# Recognition of the RelE toxin by an antibody Fv

The target is the addiction module toxin RelE, and the binder is an antibody Fv. Every structure and binding outcome described here is computed, not measured.

Target sequence: MFKIKFKESVAKDLKKISKVEISKILTKIETDLPTKAEILPNLKGEFLGLKKYRIGDYRVIFCLLDETTILITRIGHRGSVYKVK

Starting design: VH: QVQLVESGPEMRKPGESLKISCKTSGYSFTRYLHAWVRQLPGKGLQWMGIILDGIDLTRYHPSVQGHVTMSTDSSLTTAYLQWSSLKASDTGIYYCARVSVTRYGELHLDSWGQGTLVTVSS VL: DIQLTQSPDSLAVSLGERATINCKSSQSLLPKKVGKNKLAWYQHKSGQPPKLLFFWASTRVSGVSDRFSGSGSGTDFTLTIDNLQAEDVALYYCQHSDYFRLNFGQGTKLEIK

Predicted starting complex, target first:
């Protein structure tokens, strides 16, 4: 089973999200994402090597570091999460 | 035309530092990942690591973890490989390469630098 | 920890004949659900950087001669060079990738008999 790690920058991402939505997002990351992580396709362009996971209007950007580890790199609203600046 | 041009040959003594570079052109630097591969005397190709610049993450082969540092400067479209303390066993040829990542995560090295000879001897 | 073993370590083949290089993986390189074999082939000629020949085991890179073919799936892979030419003298490597790790086989030296 995958263990979930978060990049430190995700803490800043979460400050922009309501506590209710954060709870929903984190629950899905813990319980649902591990079953889907391997089959989700890689993103292209400046997000090369990363994957996305959809939770309502929110997106979780992540990658697989190894057989047992998912790294969450970004969490944000679909309209803003792909901005890399 | 895709090009990766590495810095010139280097001669050093054990314990010295070294930073070599790989200047790229002909493609969007941030749309690819970059890797270093070495060939030690009498040995085959050995992957050293890959740089995931967009998330400030570098994956190293265990044999070089803690011994080398890889980095990039996207404004200069340049990748770097550096040692703080060289060993004689570091003598070899060092290649930089552009990494393609396919839809479901297959990696391959589709363009390579010319190689940098690093010689470390007392 | 996936290991690649190439065979033979070296071979000599007459001009115009077929060279066959094998690569065996300690674990399957074919994803269980989606994707293709995570294996590439490279040619490394003396005095030149390595050159990508195939990815996904059998997908030829633009500019690679049709005398070359890649085949196999799972754990057993083959690079075949038909009608061998003098310019084909090189070291040949298979390479796998997994979770941002990639490793090469030990290499196979191809010479003209």
């Amino acid at each position: 089973m995958f263990k979930i790690k978060f990049k430190e920058s995700v803490a800043k991402d979460l400050k922009k999200i309501s506590k209710v939505e954060i709870s929903k997002i984190l629950t899905k990351i813990e319980t649902d994402l591990p079953t889907k992580a391997e089959i989700l396709p890689n993103l292209k362009g400046e997000f090369l090597g990363l994957k996305k996971y959809r939770i309502g209007d929110y997106r979780v950007i992540f990658c697989l570091l190894d057989e047992t580890t998912i790294l969450i790199t970004r969490i944000g609203h679909r309209g803003s999460v792909y901005k890399v600046k | 035309q895709v090009q990766l041009v590495e810095s010139g040959p280097e001669m050093r003594k054990p314990g010295e530092s070294l930073k070599i570079s790989c200047k790229t052109s002909g493609y969007s630097f941030t749309r690819y990942l970059h890797a270093w591969v070495r060939q030690l005397p009498g040995k085959g190709l050995q992957w050293m690591g890959i740089i995931l610049d967009g998330i400030d993450l570098t994956r190293y082969h265990p044999s070089v973890q803690g011994h080398v540092t890889m980095s990039t400067d996207s404004s200069l479209t340049t990748a770097y490989l550096q040692w703080s303390s060289l060993k004689a066993s570091d003598t070899g040829i060092y290649y930089c390469a552009r990494v393609s990542v396919t839809r479901y995560g297959e990696l391959h090295l589709d363009s390579w630098g010319q190689g940098t000879l690093v010689t470390v001897s007392s | 920890d996936i290991q690649l073993t190439q065979s033979p370590d070296s071979l000599a083949v007459s001009l115009g004949e077929r060279a066959t290089i094998n690569c065996k993986s300690s674990q399957s390189l074919l994803p269980k659900k989606v994707g293709k074999n995570k294996l590439a082939w490279y040619q490394h000629k003396s005095g030149q950087p390595p050159k990508l020949l195939f990815f996904w085991a059998s997908t030829r890179v633009s500019g690679v001669s049709d005398r070359f073919s890649g085949s196999g799936s799972g754990t057993d892979f083959t690079l075949t060079i038909d009608n061998l030419q003098a310019e084909d003298v090189a070291l040949y490597y298979c390479q796998h990738s997994d979770y941002f790790r990639l490793n090469f086989g030990q290499g196979t030296k191809l010479e003209i008999k």

Numbering runs sequentially along each chain, without an antibody numbering scheme.

In the starting design, heavy-chain Leu33 and Val101 rest on target Leu48, while heavy-chain Thr102, Arg103 and Tyr104 lie along target Pro41 and Asn42. Heavy-chain Ile55 meets target Lys7, Leu50 and Thr73. Light-chain Tyr99 covers target Leu64 through Glu67, and that glutamate has both a salt-bridge partner, light-chain Arg101, and a like-charged neighbor, light-chain Asp98. Each round edits the best design so far, called the reference.

## Round 1: Light-chain Tyr99 and Phe100

Changing light-chain tyrosine 99 to isoleucine and phenylalanine 100 to leucine yields a binder predicted to grip the target far less firmly than the reference. Tyr99 normally hydrogen-bonds to target Glu38 as well as covering Leu64 through Glu67, and Phe100 rests against target Gly49 and Cys63. With smaller aliphatic groups replacing both rings, no reliable pose emerges, and neither edit can be blamed alone.

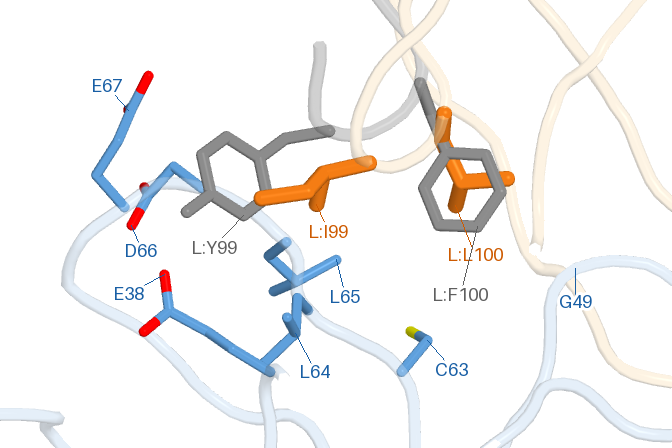
Light-chain tyrosine 99 to isoleucine and phenylalanine 100 to leucine, with old side chains gray, new ones orange, and target Glu38, Gly49 and Cys63 through Glu67 blue. Throughout, dashed lines are the polar contacts of just the one model drawn; the text goes by what most predictions agree on, which may be fewer bonds.

## Round 2: Heavy-chain Leu33 and Gly54

The verdict on heavy-chain leucine 33 to isoleucine with glycine 54 to leucine is improved predicted binding. Ile33 keeps the contact with target Leu48, while Leu54 reaches target Val84 from a position that had no steady partner. Heavy-chain Arg31 gains target Glu46, although heavy-chain Tyr104 and light-chain Lys33 lose their packing. Added hydrophobic contact may explain the gain, but the edits are not tested separately. Both are carried forward.

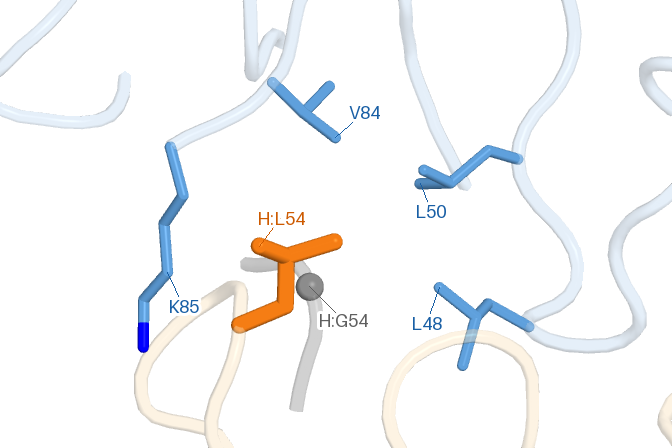
Heavy-chain glycine 54 to leucine, with target Leu48, Leu50, Val84 and Lys85.

## Round 3: Heavy-chain Val99

In summary, heavy-chain valine 99 to proline is predicted to be a neutral change. Valine only grazes target Phe47 and proline has no steady contact, so little seems to be at stake. The reference stands.

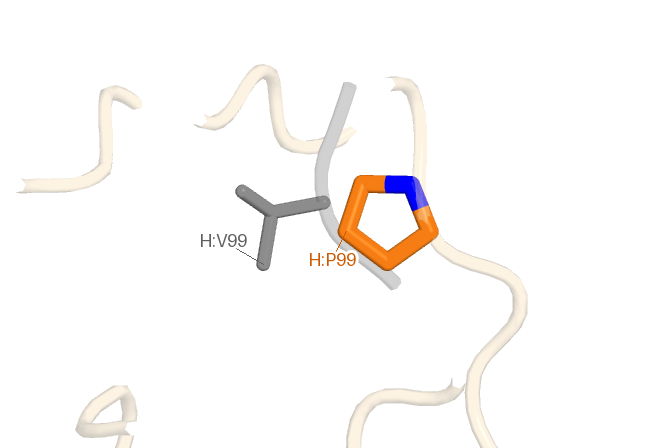
Heavy-chain valine 99 to proline, with no target residue near enough to draw.

## Round 4: Heavy-chain Arg103 and light-chain Pro31

The variant combining heavy-chain arginine 103 to glutamate and light-chain proline 31 to phenylalanine is expected to bind on par with the reference. Where arginine now only skims the target, glutamate packs against target Pro41 and hydrogen-bonds through its backbone to Asn42. Phe31 brushes target Glu38. However, heavy-chain Arg31 and Val101 lose target Glu46 and Leu48, respectively, which may cancel the gains. Neither edit is kept.

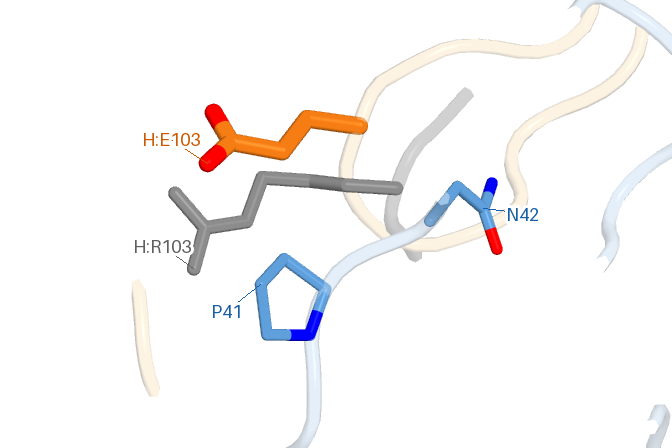
Heavy-chain arginine 103 to glutamate near target Pro41 and Asn42, with the old binder laid onto the new pose.

## Round 5: Heavy-chain Arg103 and light-chain Tyr99

The computed binding call for heavy-chain arginine 103 to glutamate with light-chain tyrosine 99 to proline is a large loss. The variant cannot be placed on the target with confidence. Since Glu103 is tolerated in round 4, suspicion falls on the proline, which removes the ring covering target Leu64 through Glu67 and constrains the loop.

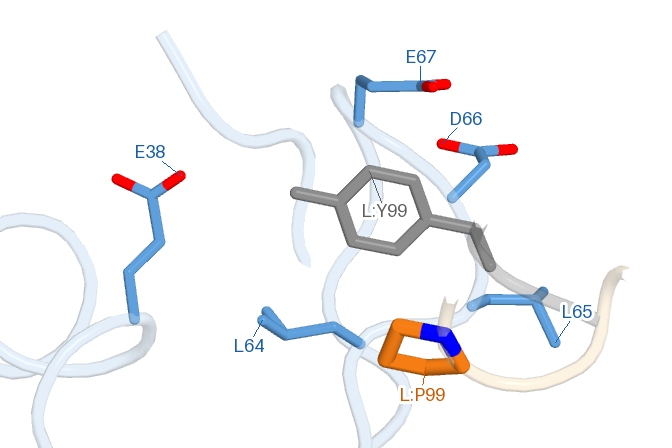
Light-chain tyrosine 99 to proline, with target Glu38 and Leu64 through Glu67.

## Round 6: Heavy-chain Leu54 and light-chain Asp98

The variant with heavy-chain leucine 54 to glutamine and light-chain aspartate 98 to arginine is predicted to bind far worse. Position 54 trades hydrophobic contact with target Val84 for packing and a hydrogen bond at target Glu46, and heavy-chain Ile55 leaves target Lys7. Arg98 removes the like charge near target Glu67 but hardly reaches Glu38. These contacts do not explain so large a loss.

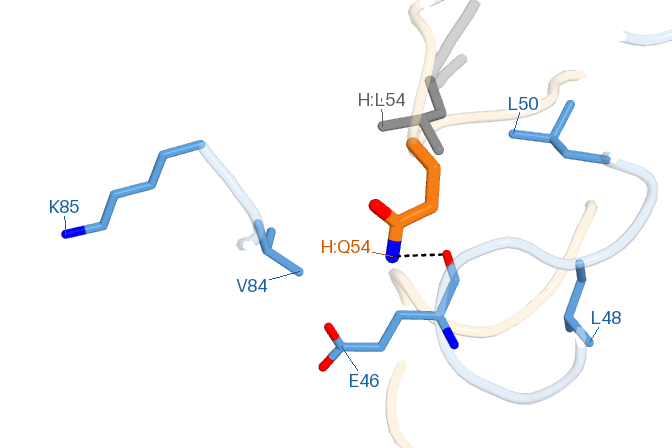
Heavy-chain leucine 54 to glutamine, with target Glu46, Leu48, Leu50 and Val84.

## Round 7: Heavy-chain Tyr32 and light-chain Tyr99

Changing heavy-chain tyrosine 32 to phenylalanine and light-chain tyrosine 99 to serine yields a binder modelled to grip far less firmly. In the reference, Tyr32 lies against target Phe47. The variant has no dependable pose, but serine is the likelier cause: it removes a whole ring from target Leu64 through Glu67, whereas phenylalanine removes only a hydroxyl.

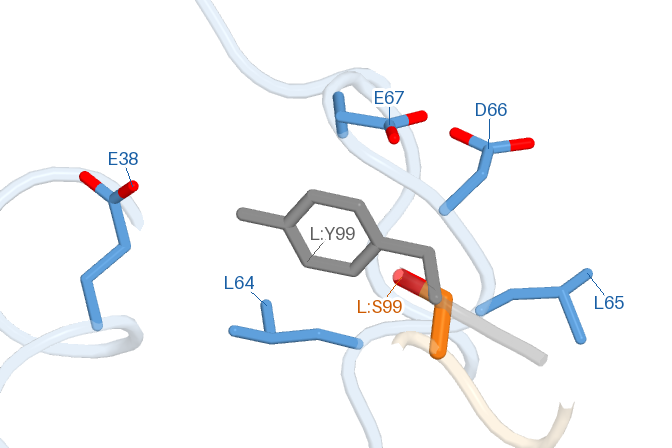
Light-chain tyrosine 99 to serine, with target Glu38 and Leu64 through Glu67.

## Round 8: Heavy-chain Leu57

The verdict on heavy-chain leucine 57 to proline is reduced predicted binding. Leucine touches target Leu65, and proline finds no steady partner. Heavy-chain Ile55 also loses its packing against target Lys7 and Thr73, while heavy-chain Leu54 and Arg59 gain contacts. This redistribution suggests that proline reshapes the loop at a net cost.

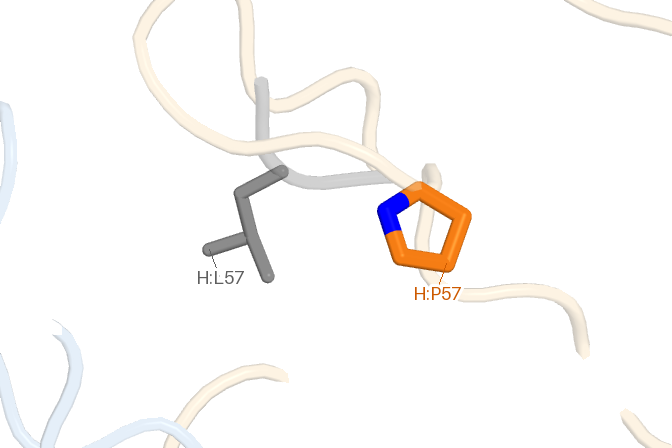
Heavy-chain leucine 57 to proline, with the old binder laid onto the new pose and no target residue near enough to draw.

## Round 9: Heavy-chain Asp56 and Val101

In summary, heavy-chain aspartate 56 to serine with valine 101 to proline is a predicted setback. Serine gives up a salt bridge to target Lys7. Valine packs against target Leu48 and Gly49 and pairs its backbone with that of Phe47, whereas proline, which has no amide hydrogen, merely grazes Leu48. Either loss could be responsible.

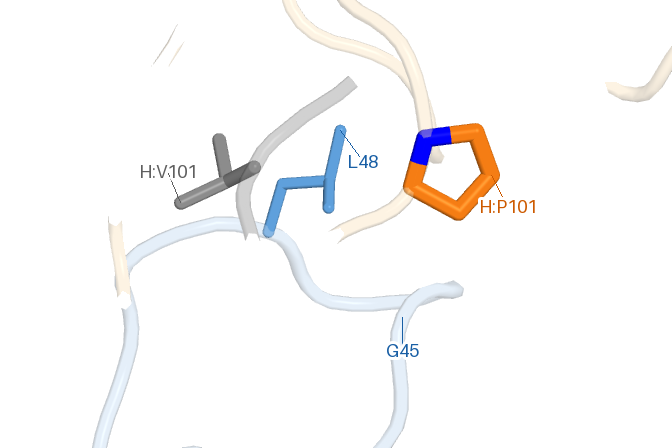
Heavy-chain valine 101 to proline near target Gly45 and Leu48, with the old binder laid onto the new pose.

## Round 10: Heavy-chain Leu52

The heavy-chain leucine 52 to tryptophan variant is expected to show binding on par with the reference. Packing shifts from target Leu48 to Gly49 and Leu50, so the larger side chain apparently exchanges one patch for another. Leucine stays.

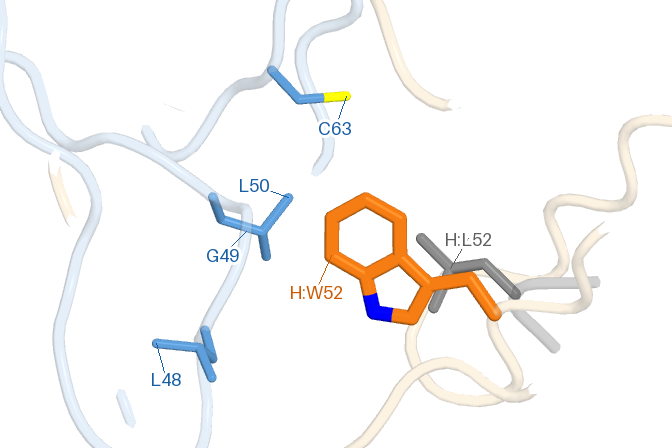
Heavy-chain leucine 52 to tryptophan, with target Leu48, Gly49, Leu50 and Cys63.

## Round 11: Heavy-chain Tyr32 and light-chain Asp98

The computed binding call for heavy-chain tyrosine 32 to phenylalanine with light-chain aspartate 98 to leucine is a loss. The ring at position 32 leaves target Phe47 and only brushes Leu48. Leu98 removes the like charge near target Glu67 but makes no steady contact. The lost aromatic packing, an unpartnered hydrophobic side chain, or both may account for the result.

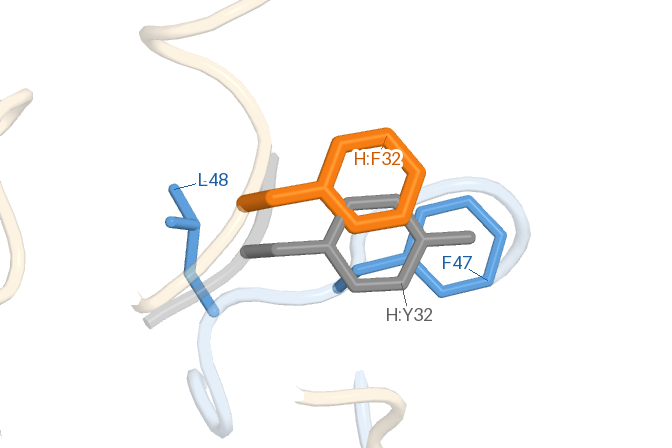
Heavy-chain tyrosine 32 to phenylalanine, with target Phe47 and Leu48.

## Round 12: Light-chain Asp98

The light-chain aspartate 98 to serine variant is predicted to bind the target better. Serine makes no steady contact, so the benefit plausibly comes from ending the repulsion with target Glu67. Arginine and leucine also remove that charge, but their bulk or their companion edits may mask the benefit. Ser98 joins the reference.

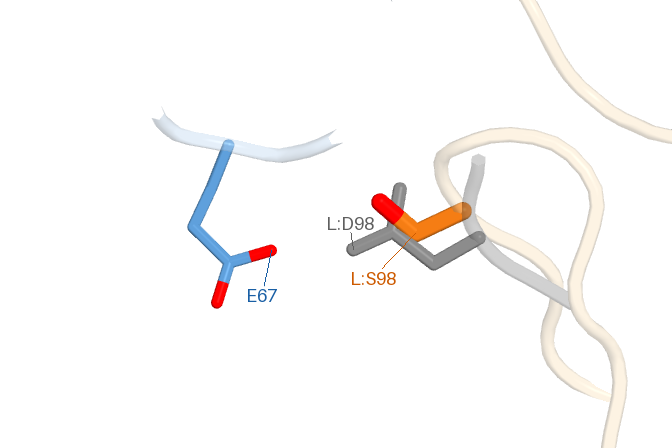
Light-chain aspartate 98 to serine, with target Glu67.

## Round 13: Heavy-chain Arg103

Changing heavy-chain arginine 103 to glutamate alone yields a binder predicted to grip less firmly. Arginine only skims target Asn42 and Lys51, while glutamate again engages target Pro41 and the Asn42 backbone. Yet heavy-chain Ser100 loses its packing against target Phe47, and heavy-chain Val101 its backbone hydrogen bond there. As in round 4, a local gain seems to cost contacts elsewhere in the loop.

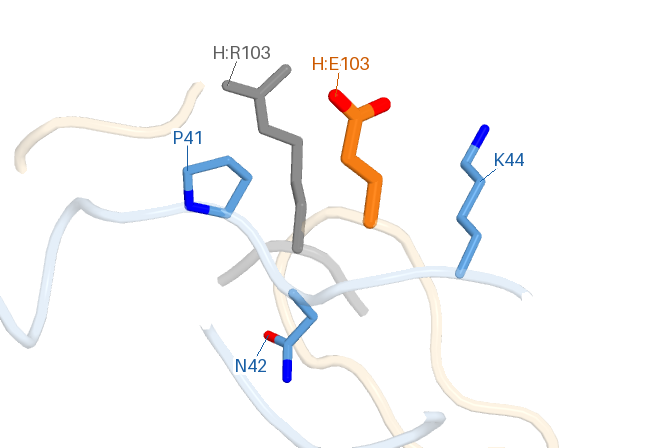
Heavy-chain arginine 103 to glutamate, with target Pro41, Asn42 and Lys44.

## Round 14: Heavy-chain Arg31 and light-chain Tyr99

The verdict on heavy-chain arginine 31 to methionine with light-chain tyrosine 99 to isoleucine is greatly reduced predicted binding. Methionine keeps target Glu46 and Phe47 but loses the hydrogen bond to the Gly45 backbone. Isoleucine covers target Leu64 through Glu67 but has no hydroxyl for Glu38. Packing alone appears insufficient, although the two edits cannot be separated.

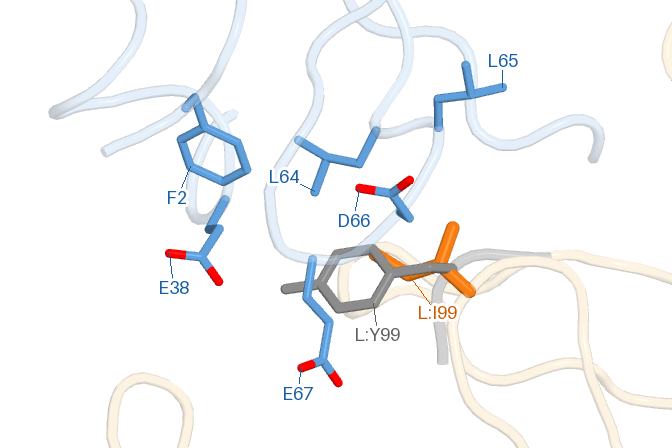
Light-chain tyrosine 99 to isoleucine, with target Phe2, Glu38 and Leu64 through Glu67.

## Round 15: Heavy-chain Ile33 and light-chain Tyr99

In summary, heavy-chain isoleucine 33 to proline with light-chain tyrosine 99 to alanine is a large predicted setback. Proline gives up target Leu48, and alanine retains only target Asp66 among the tyrosine's partners. Heavy-chain Arg31 and Tyr32 also leave target Phe47, so both chains probably share in the loss.

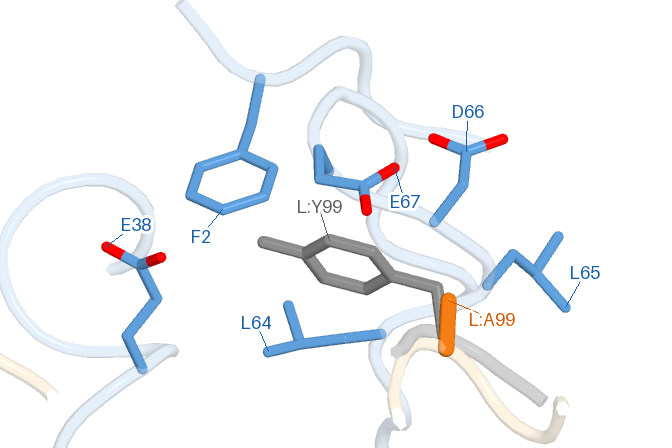
Light-chain tyrosine 99 to alanine, with target Phe2, Glu38 and Leu64 through Glu67.

## Round 16: Heavy-chain Val101

The heavy-chain valine 101 to leucine variant is expected to show far weaker binding than the reference. Valine nestles against target Phe47, Leu48 and Gly49 while its backbone hydrogen-bonds to Asn42 and Phe47. Leucine keeps only Gly49, and heavy-chain residues 31 to 33 lose contacts too. The site appears too closely fitted for a longer, differently branched side chain.

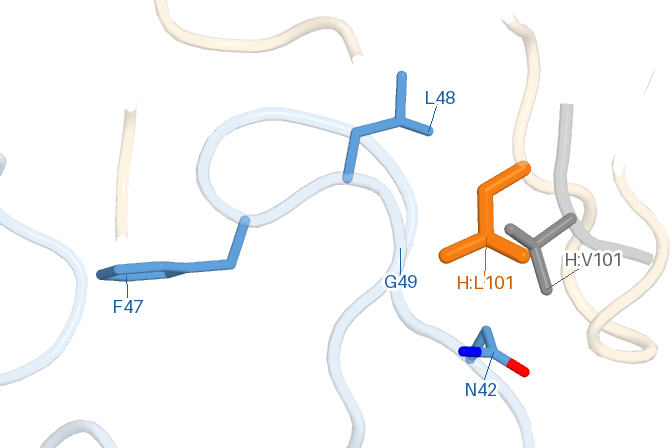
Heavy-chain valine 101 to leucine, with target Asn42, Phe47, Leu48 and Gly49.

## Round 17: Heavy-chain Gly105 and light-chain Pro31

The computed binding call for heavy-chain glycine 105 to aspartate with light-chain proline 31 to phenylalanine is a gain. Neither original residue has a steady contact. Asp105 now forms a salt bridge with target Lys51, Phe31 lies against target Glu38, and heavy-chain Arg103 and Tyr104 engage target Ile39. Charge pairing and wider packing may both contribute, and both edits are kept.

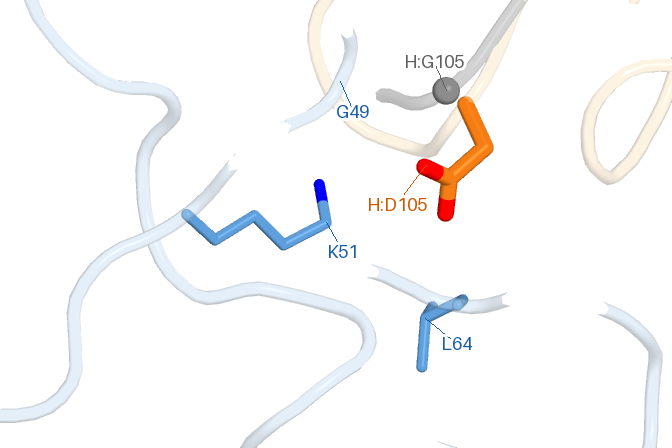
Heavy-chain glycine 105 to aspartate, with target Gly49, Lys51 and Leu64.

## What RelE wants from a binder

The best design overall is that of round 17: VH: QVQLVESGPEMRKPGESLKISCKTSGYSFTRYIHAWVRQLPGKGLQWMGIILDLIDLTRYHPSVQGHVTMSTDSSLTTAYLQWSSLKASDTGIYYCARVSVTRYDELHLDSWGQGTLVTVSS VL: DIQLTQSPDSLAVSLGERATINCKSSQSLLFKKVGKNKLAWYQHKSGQPPKLLFFWASTRVSGVSDRFSGSGSGTDFTLTIDNLQAEDVALYYCQHSSYFRLNFGQGTKLEIK

It differs from the start by heavy-chain Ile33, Leu54 and Asp105 and light-chain Phe31 and Ser98. Its interface is confidently modelled, and its predicted binding is far better than the starting design's.

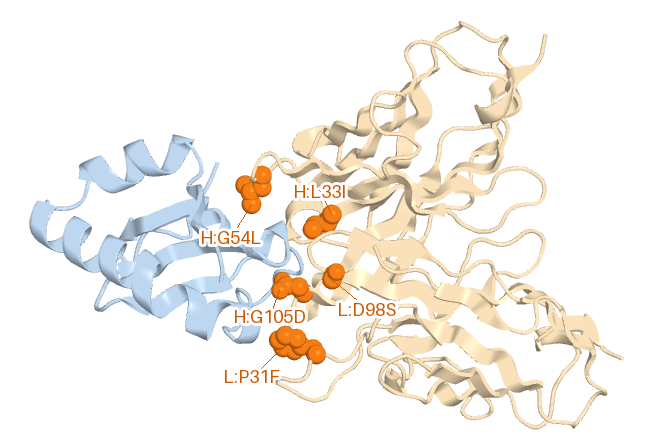
The final complex, with the target pale blue, the binder pale orange, and side chains that differ from the start as orange spheres.

The predictions favor a close fit around the target loop from Gly45 to Gly49. On the heavy chain, this means a compact valine at 101 with its backbone hydrogen bonds intact, supported by Arg31, aromatic Tyr32 and hydrophobic residues at 33 and 52. On the light chain, they favor tyrosine at 99, offering a ring to the target surface around Leu64 and Asp66 and a hydroxyl to Glu38, with light-chain Phe100 alongside. Every variant lacking that tyrosine fares far worse, although each carries a second edit.

The predictions also favor matched charges: heavy-chain aspartates at 56 and 105 opposite target Lys7 and Lys51, and a small neutral residue at light-chain 98 near target Glu67. They disfavor leucine at heavy-chain 101, proline at loop positions that pack against the target, and edits such as glutamate at heavy-chain 103 that gain local contacts while loosening the hold on target Phe47.